A phenylalanine on one helix of a bacterial recombinase sits amid the site considered here, with a proline-bearing loop to one side and glutamates and a histidine further along the helix. The binder is a nanobody. All structures and binding changes below come from computer prediction, not from experiment.

The target's sequence: MMPYEEFEKRSEEIRAENKVLLEGFEKWLLATGLKEKTIKKHVQNVDFYINDYLLYDDCTHAKDGVPLLNGFFNWFFPRKAMWSSKASTKETVASLKKFYKCLAEAGIVGAADYQFLLSEIKHEMPEWLENYSDECRW

The starting nanobody: QVQLVESGGALVQPGGSLRLSCAASGFIYSIKSMRWYRQAPGKEREWVAGMLLRKGITSYEDSVKGRFTISRDDARNTVYLQMNSLKPEDTAVYYCNVGSRRQYWGQGTQVTVSS

This is the structural model for those sequences.
């Protein structure tokens, strides 16, 4: 168990690292020809994953977040994101695919690791979307 | 809580074979995939192979394709890495990893390929 003061210090260090990663990601997205509004949405979605989720209980670096998508989409997102839905899940998945592609091109995440992540998303996404299947009509 | 225990690491000569095991215990029902990583001295940890547990779909880093094979024994909650045609560059500590709400790692098992 990490003491609270040590956890906060390490989290602050990772938040600073994440700010640099998000700035790089924004530039990477701009180079792909996306519009400013779309870029902002992708950055916001990744920000929530790498800062709110990966630093929720642990001090997890963004590059080490690849194995944690199932925990995010099956547990964290439905419970902690008031805007969560089938639509926002699909949007957030698209953003995370772009982010980890950016990291893979930079050599921060292995290319084959990224390809396995894509395979994982393809096969698990139907279950992630099932979290929103029992909505009552209002 | 999930606990992972790797075993099977050893010293072998080039061209030899080893089978690594990753035995999982604890609250394992939320686990959907498993990954093998390795870390050589002075290098960053690298992904080696992974398995999507429900469908048995496997994937491998290019340098190990054709030589390494993941399999599993669902009755024993164990995933294996069969390593054939071992080379000195395969020398590393091998780790299994699973992710759910948190990541879980085994302690690692040392594989040394040397004459």
């Amino acid at each position: 168990m990490m003491p609270y003061e040590e956890f906060e210090k390490r989290s602050e260090e990772i938040r600073a690292e994440n700010k640099v990663l998000l700035e790089g990601f924004e530039k990477w997205l701009l180079a792909t020809g996306l519009k400013e509004k779309t870029i902002k949405k992708h950055v916001q979605n990744v920000d929530f994953y790498i800062n709110d989720y990966l630093l929720y209980d642990d001090c997890t670096h963004a590059k080490d977040g690849v194995p944690l998508l199932n925990g995010f989409f099956n547990w964290f997102f439905p419970r902690k994101a008031m805007w969560s839905s089938k639509a926002s899940t699909k949007e957030t998945v698209a953003s995370l695919k772009k982010f980890y592609k950016c990291l893979a091109e930079a050599g921060i995440v292995g290319a084959a690791d990224y390809q396995f992540l894509l395979s994982e998303i393809k096969h698990e996404m139907p279950e992630w979307l099932e979290n929103y299947s029992d909505e009552c009509r209002w | 809580q999930v606990q992972l225990v790797e075993s099977g690491g050893a010293l072998v000569q080039p061209g030899g074979s080893l089978r690594l095991s990753c035995a999982a215990s604890g609250f394992i029902y939320s686990i959907k995939s498993m990954r093998w990583y390795r870390q050589a001295p002075g290098k960053e940890r690298e992904w080696v192979a992974g398995m999507l547990l429900r469908k048995g779909i496997t994937s491998y880093e290019d340098s190990v394709k054709g030589r390494f094979t993941i399999s599993r024994d669902d009755a024993r909650n164990t995933v294996y890495l069969q390593m054939n045609s071992l080379k000195p560059e395969d020398t590393a500590v091998y780790y299994c990893n699973v992710g759910s709400r948190r990541q879980y790692w085994g302690q690692g098992t040392q594989v040394t390929v040397s004459s």

Residues are numbered sequentially along each chain, not by an antibody scheme. Every mutation is in the nanobody, and each variant is built from and compared with the best design so far, the incumbent.

In CDR1, Lys32 rests against the target's Asn70 and Glu124 and forms a salt bridge with Glu127, while Ser33 hydrogen-bonds to Glu120. Does changing Lys32 to Arg and Ser33 to Thr make the binder less effective? Yes, far less, by prediction. No reliable pose emerges, so contacts cannot explain why such conservative changes cost so much.

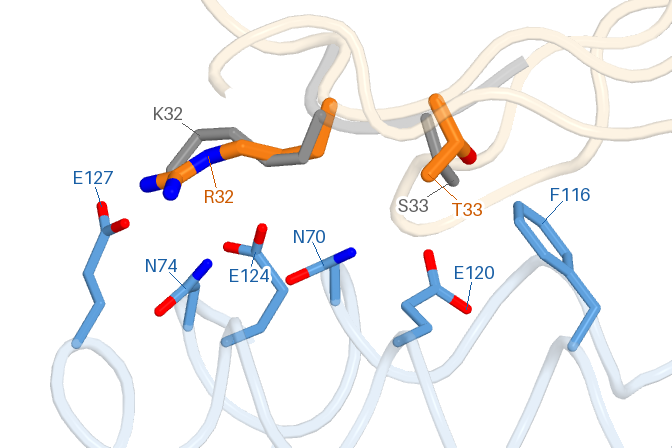
Lys32 to Arg and Ser33 to Thr, overlaid on the incumbent's pose near Glu120, Glu124 and Glu127, with old side chains gray, new ones orange and target residues blue. The close-ups each come from a single predicted structure, whose polar contacts are dashed; the discussion ignores those that don't recur across predictions.

Ser59 in CDR2 lies against the target's Phe116, and Gly99 in CDR3 grazes Pro67 and Leu68. Do Ser59 to Gly and Gly99 to Leu leave binding intact? No, predicted binding is badly impaired. The nanobody cannot be placed with confidence, perhaps because leucine crowds the target's loop.

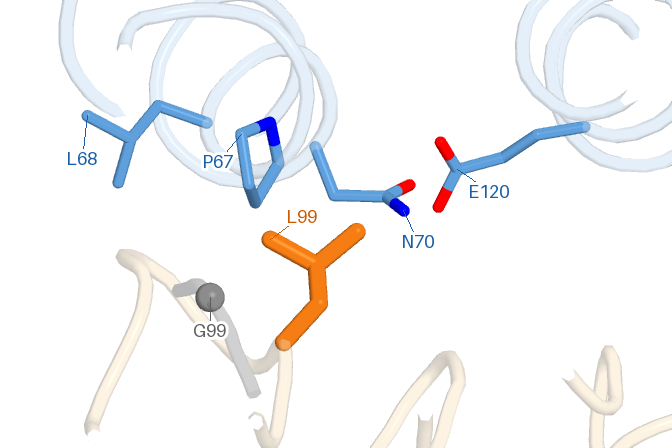
Gly99 to Leu, overlaid on the incumbent's pose beside the target's Pro67 and Leu68.

Leu52 in CDR2 covers the target's Phe116, Glu120 and His123. Is Leu52 to Met, together with Gly99 to Tyr, harmful or helpful? Very harmful, the prediction suggests. Again there is no dependable pose, and again a bulky residue at 99 is a suspect, though methionine may contribute.

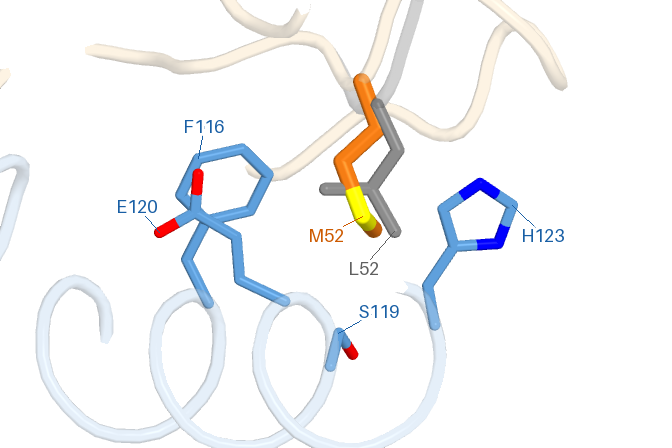
Leu52 to Met, with the target's Phe116, Glu120 and His123.

Arg35 in CDR1 contacts the target's Pro67 and Phe116 and pairs with Glu120, while Gly50 in CDR2 skims Phe116. What's the likely effect of Arg35 to Tyr and Gly50 to Arg? Likely a large loss in binding, with no trustworthy pose. Tyrosine lacks the charge that complements Glu120, and arginine may not fit where glycine sat.

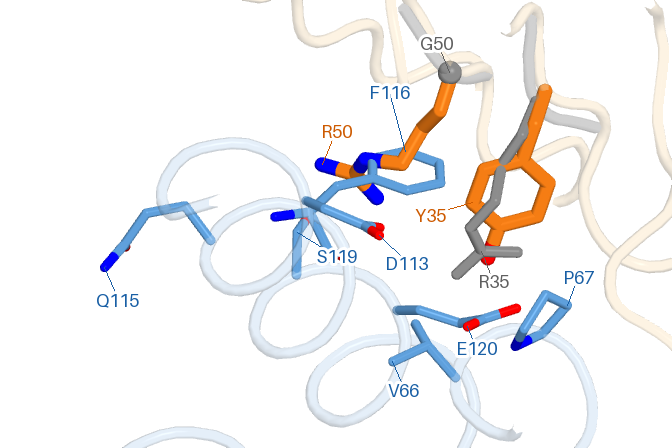
Arg35 to Tyr and Gly50 to Arg, overlaid on the incumbent's pose near the target's Phe116 and Glu120.

Arg102 in CDR3 forms a salt bridge with the target's Asp58. Does Arg102 to Ser, with Glu120's partner Ser33 changed to Arg, weaken binding? Yes, severely, as modelled. The placement is uncertain, so crowding at 33 and the missing charge at 102 are only possible causes.

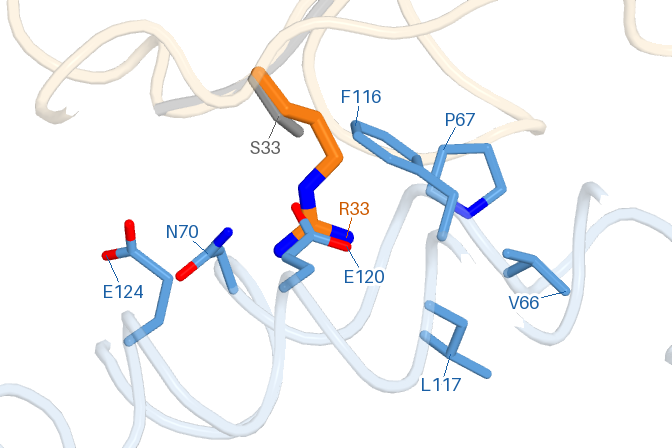
Ser33 to Arg, overlaid on the incumbent's pose near the target's Phe116 and Glu120.

Consider again Ser59, beside the target's Phe116, and Gly99, near Pro67. Does binding survive Ser59 to Val and Gly99 to Ser? Yes, and it is predicted to improve. Val59 touches both Ala112 and Phe116, and Ser99 nestles against Pro67, hydrogen-bonding to its backbone. The nanobody's Trp47 gains a hydrogen bond to Asp113, while its Ser100 loses one to Tyr53. Valine plausibly suits the nonpolar patch, and serine supplies a hydroxyl with little bulk. Both mutations pass into the new incumbent.

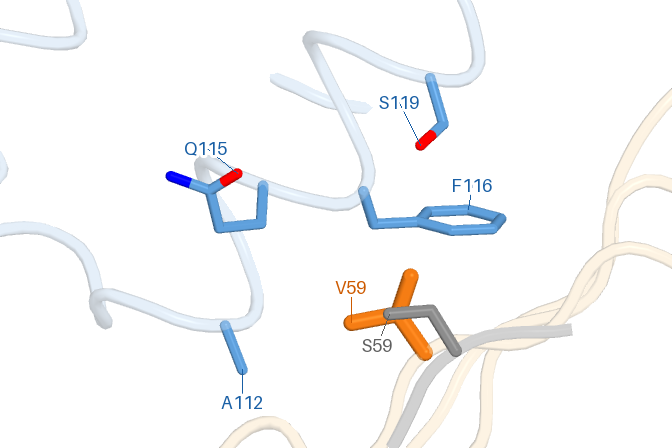
Ser59 to Val, with the target's Ala112 and Phe116.

Lys32 now pairs with the target's Glu124 and Glu127, and Ser33 touches Phe116 while bonding to Glu120. On this background, do Lys32 to Arg and Ser33 to Thr hurt or help? They hurt, according to the prediction. Arg32 keeps the salt bridges and reaches Asn70, but Thr33 meets Glu120 without a hydrogen bond, and Trp47 loses its bond to Asp113. Those losses may outweigh the gains.

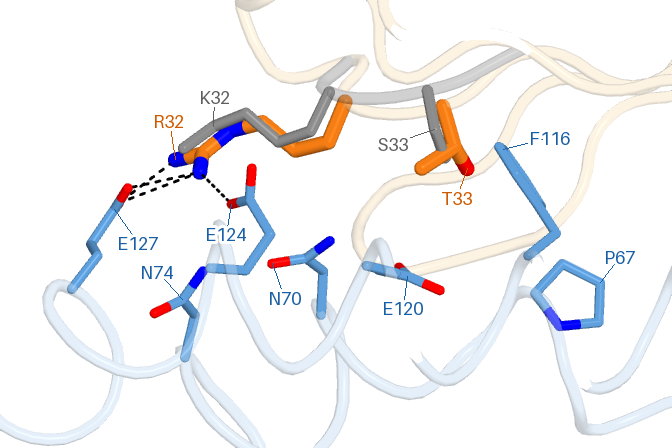
Lys32 to Arg and Ser33 to Thr, with the target's Asn70, Glu120, Glu124 and Glu127.

Val59 sits on the target's Ala112 and Phe116, and Arg101 in CDR3 lies against Trp75. What should we expect from Val59 to Ser and Arg101 to Ala? A steep drop in predicted binding. Ser59 retains only Phe116, Ala101 leaves Trp75, and the salt bridge from Lys32 to Glu124 disappears. Both shortenings or simplifications shed nonpolar contact, so either could be responsible.

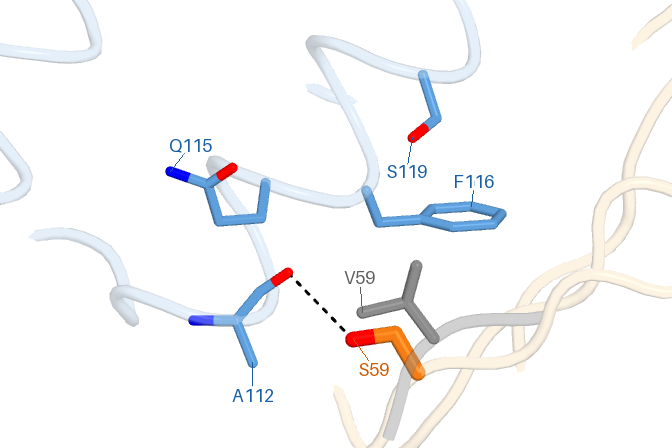
Val59 to Ser, with the target's Ala112 and Phe116.

In CDR2, Gly50 is just within reach of the target's Phe116, and Ile57 leans on His123. Do Gly50 to Tyr and Ile57 to Leu reduce binding? Yes, greatly, in the prediction. No credible pose results. Like arginine earlier, tyrosine may be too large for position 50.

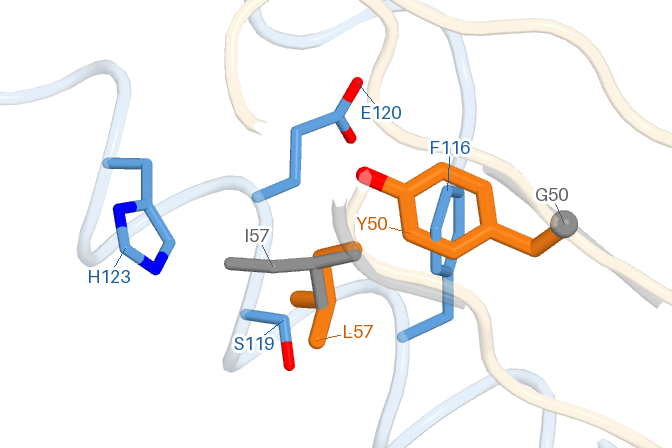
Gly50 to Tyr and Ile57 to Leu, overlaid on the incumbent's pose near the target's Phe116 and His123.

Met34 in CDR1, like Gly50, only brushes the target's Phe116. Is binding preserved with Met34 to Tyr and Gly50 to Phe? No, it is computed to suffer heavily, and the pose is unresolved. Crowding at 50 fits again, although position 34 usually faces a nanobody's core, where tyrosine could also be disruptive.

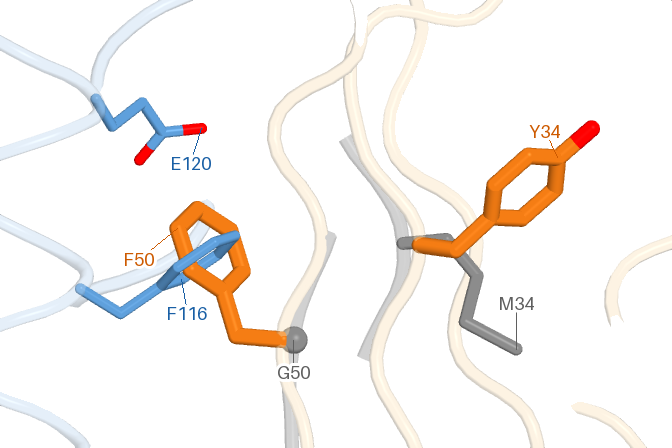
Met34 to Tyr and Gly50 to Phe, overlaid on the incumbent's pose near the target's Phe116 and Glu120.

Asn97, at the base of CDR3, hardly reaches the target's Pro67, while Lys32 pairs with Glu124 and Glu127. Are Lys32 to Arg and Asn97 to Phe harmful or helpful? Helpful, the prediction indicates. Phe97 settles against Pro67, and Arg32 adds Asn70 while keeping its salt bridges. Val59 reaches Gln115 and the nanobody's Gln103 bonds to Thr60, though Trp47 and Ser100 lose hydrogen bonds and Ser99 fits Pro67 less snugly. Aromatic rings often stack well on proline, which may explain the gain, but neither mutation is tested alone. This variant becomes the incumbent.

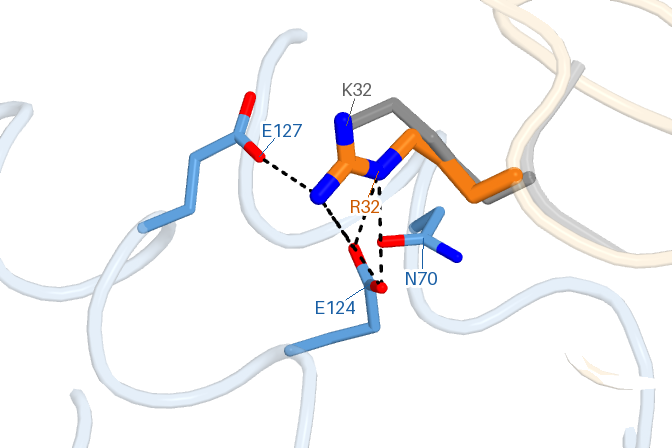
Lys32 to Arg, with the target's Asn70, Glu124 and Glu127.

With Phe97 on the target's Pro67 and Ser100 in CDR3 grazing Gly71, what is likely to follow from Phe97 to Val and Ser100 to Leu? Likely a loss in binding. Val97 has no stable target contact, and Leu100 still only grazes Gly71. Some earlier contacts return, including Arg102 with Asp58, but they apparently cannot make up for the ring's absence.

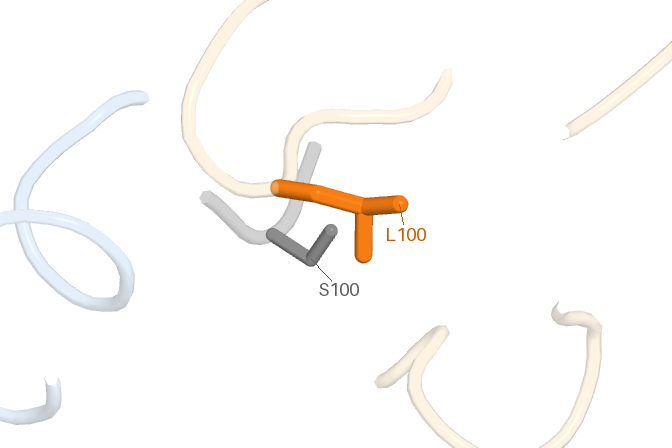
Ser100 to Leu, with no target residue near enough to be drawn.

Ser33 bonds to the target's Glu120, and Met34 skims Phe116. Do Ser33 to Tyr and Met34 to Tyr make binding poorer? Yes, far poorer, as computed. Tyr33 hydrogen-bonds to both Glu120 and the Pro67 backbone, while Tyr34 makes no lasting contact. The pose shifts, however: Arg35 swaps Glu120 for Asp113, Trp47 leaves Phe116, and Ile57 leaves His123. The added bulk seems to buy local contacts at the expense of the overall fit.

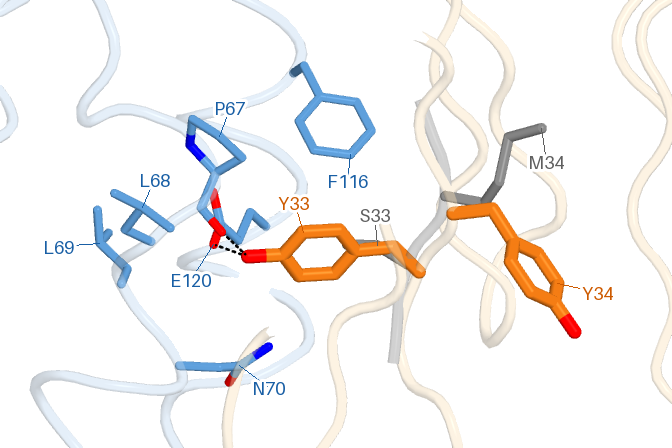
Ser33 to Tyr and Met34 to Tyr, with the target's Pro67, Phe116 and Glu120.

Ile57 rests on the target's His123. Does changing Ile57 to Ala, along with the Glu120-bonded Ser33 to Leu, leave binding unharmed? No, predicted binding declines. Leu33 touches Pro67, Phe116 and Glu120 but has no hydroxyl to offer, and Ala57 scarcely reaches His123. Arg35 again moves from Glu120 to Asp113, suggesting that a large neighbor at 33 displaces it.

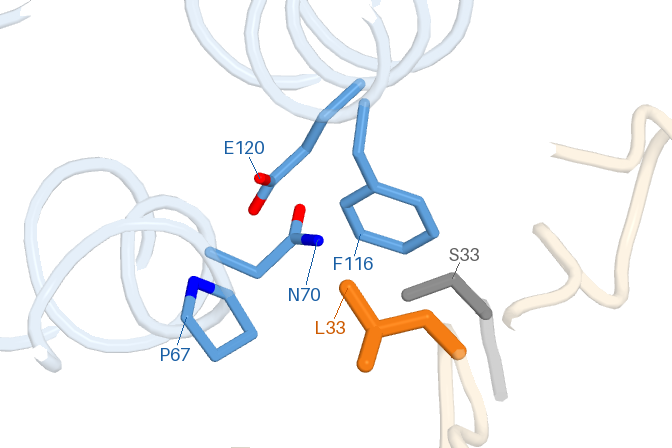
Ser33 to Leu, with the target's Pro67, Phe116 and Glu120.

Arg35 holds its salt bridge to the target's Glu120, next to the lightly engaged Met34. Are Met34 to Val and Arg35 to His damaging or beneficial? Very damaging, by prediction. Val34 loses touch with the target, and His35 keeps Pro67 and Phe116 but not the salt bridge. Ser33 and Ser99 also lose their hydrogen bonds. Histidine, shorter and mostly neutral, is probably a poor partner for Glu120.

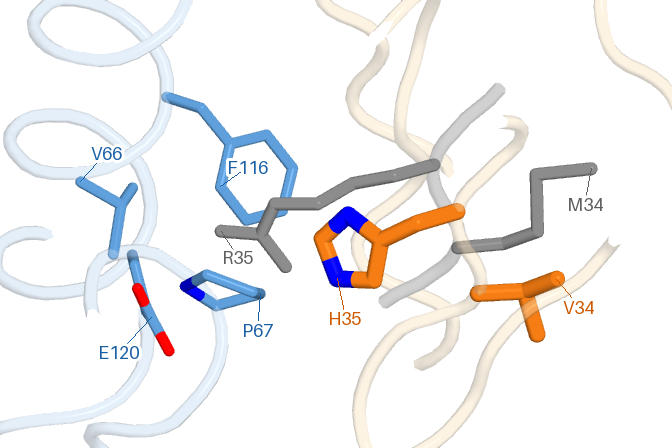
Met34 to Val and Arg35 to His, with the target's Pro67, Phe116 and Glu120.

Ser99 bonds to the backbone of the target's Pro67, and Met34 lies at the fringe of Phe116. What's the probable effect of Met34 to Thr and Ser99 to Tyr? Probably a major loss in binding. No convincing pose is found, echoing the earlier bulky residues at 99, though a polar residue at 34 might also unsettle the fold.

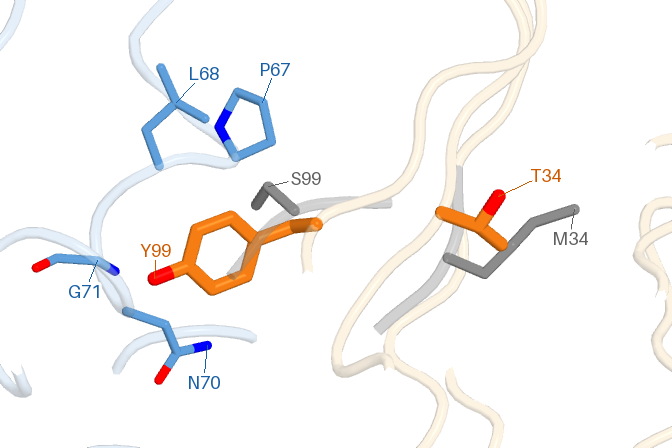
Met34 to Thr and Ser99 to Tyr, with the target's Pro67, Leu68, Asn70 and Gly71.

Val59 spans the target's Ala112, Gln115 and Phe116, and Phe97 covers Pro67. Does reverting Val59 to Ser and Phe97 to Asn make the binder less effective? Yes, much less, as predicted. Ser59 keeps only Phe116, and Asn97 just brushes Pro67. Arg32 and Ser99 remain, so the two nonpolar residues appear to matter as a pair, though their separate shares are unknown.

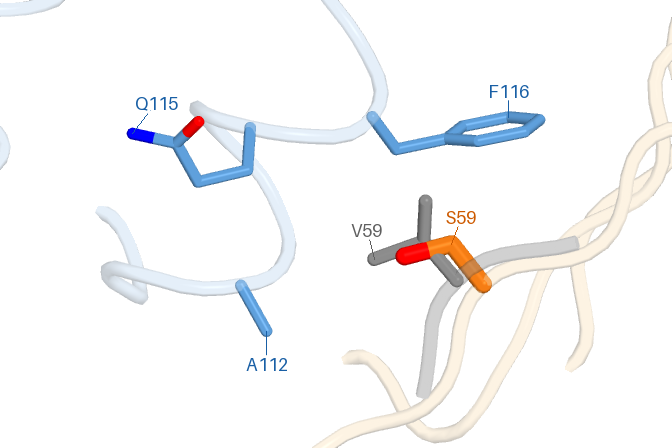
Val59 to Ser, with the target's Ala112, Gln115 and Phe116.

Arg35 pairs with the target's Glu120, and Ser99 with the Pro67 backbone. Do Arg35 to Phe and Ser99 to Ala leave binding intact? No, modelled binding is impaired. Phe35 still contacts Pro67 and Phe116, but the salt bridge goes, as does Ser33's bond to Glu120, and Ala99 only skims the loop. Nonpolar contact alone does not seem to replace these polar links.

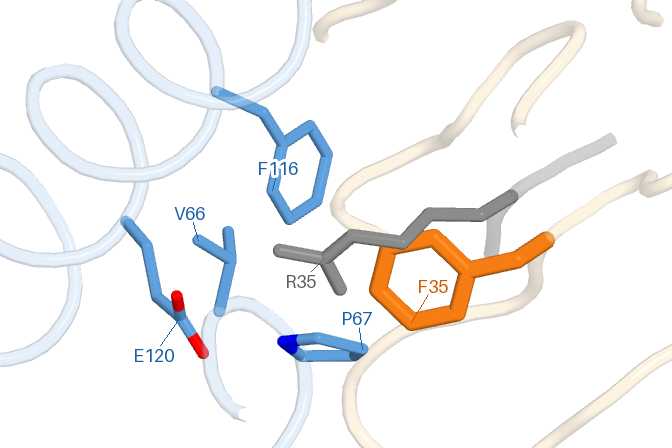
Arg35 to Phe, with the target's Pro67, Phe116 and Glu120.

The best design overall carries Lys32 to Arg, Ser59 to Val, Asn97 to Phe and Gly99 to Ser. It is predicted to bind far better than the starting nanobody, with a confidently modelled interface.

Its sequence: QVQLVESGGALVQPGGSLRLSCAASGFIYSIRSMRWYRQAPGKEREWVAGMLLRKGITVYEDSVKGRFTISRDDARNTVYLQMNSLKPEDTAVYYCFVSSRRQYWGQGTQVTVSS

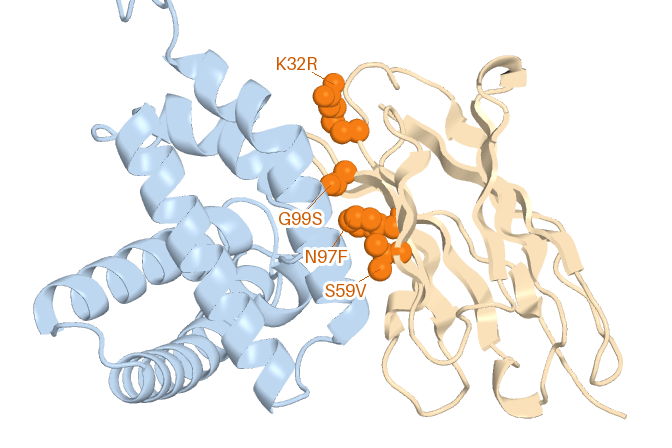
The final complex, with the target pale blue, the nanobody pale orange and side chains that differ from the start as orange spheres.

What does this target want? Because mutations come in pairs, each preference is an inference. The predictions favor nonpolar cover for its Phe116 and neighboring helix surface, supplied by the nanobody's Trp47, Leu52, Ile57 and Val59, and an aromatic ring at 97 against its Pro67. They favor Arg35 and a small Ser33 facing Glu120, a positive side chain at 32 for Glu124 and Glu127, and Ser99 for the Pro67 backbone. Arg101 on the target's Trp75 also looks worth keeping. They disfavor bulk at 33, 50 and 99, removing the charge at 35, and, more tentatively, replacing Met34.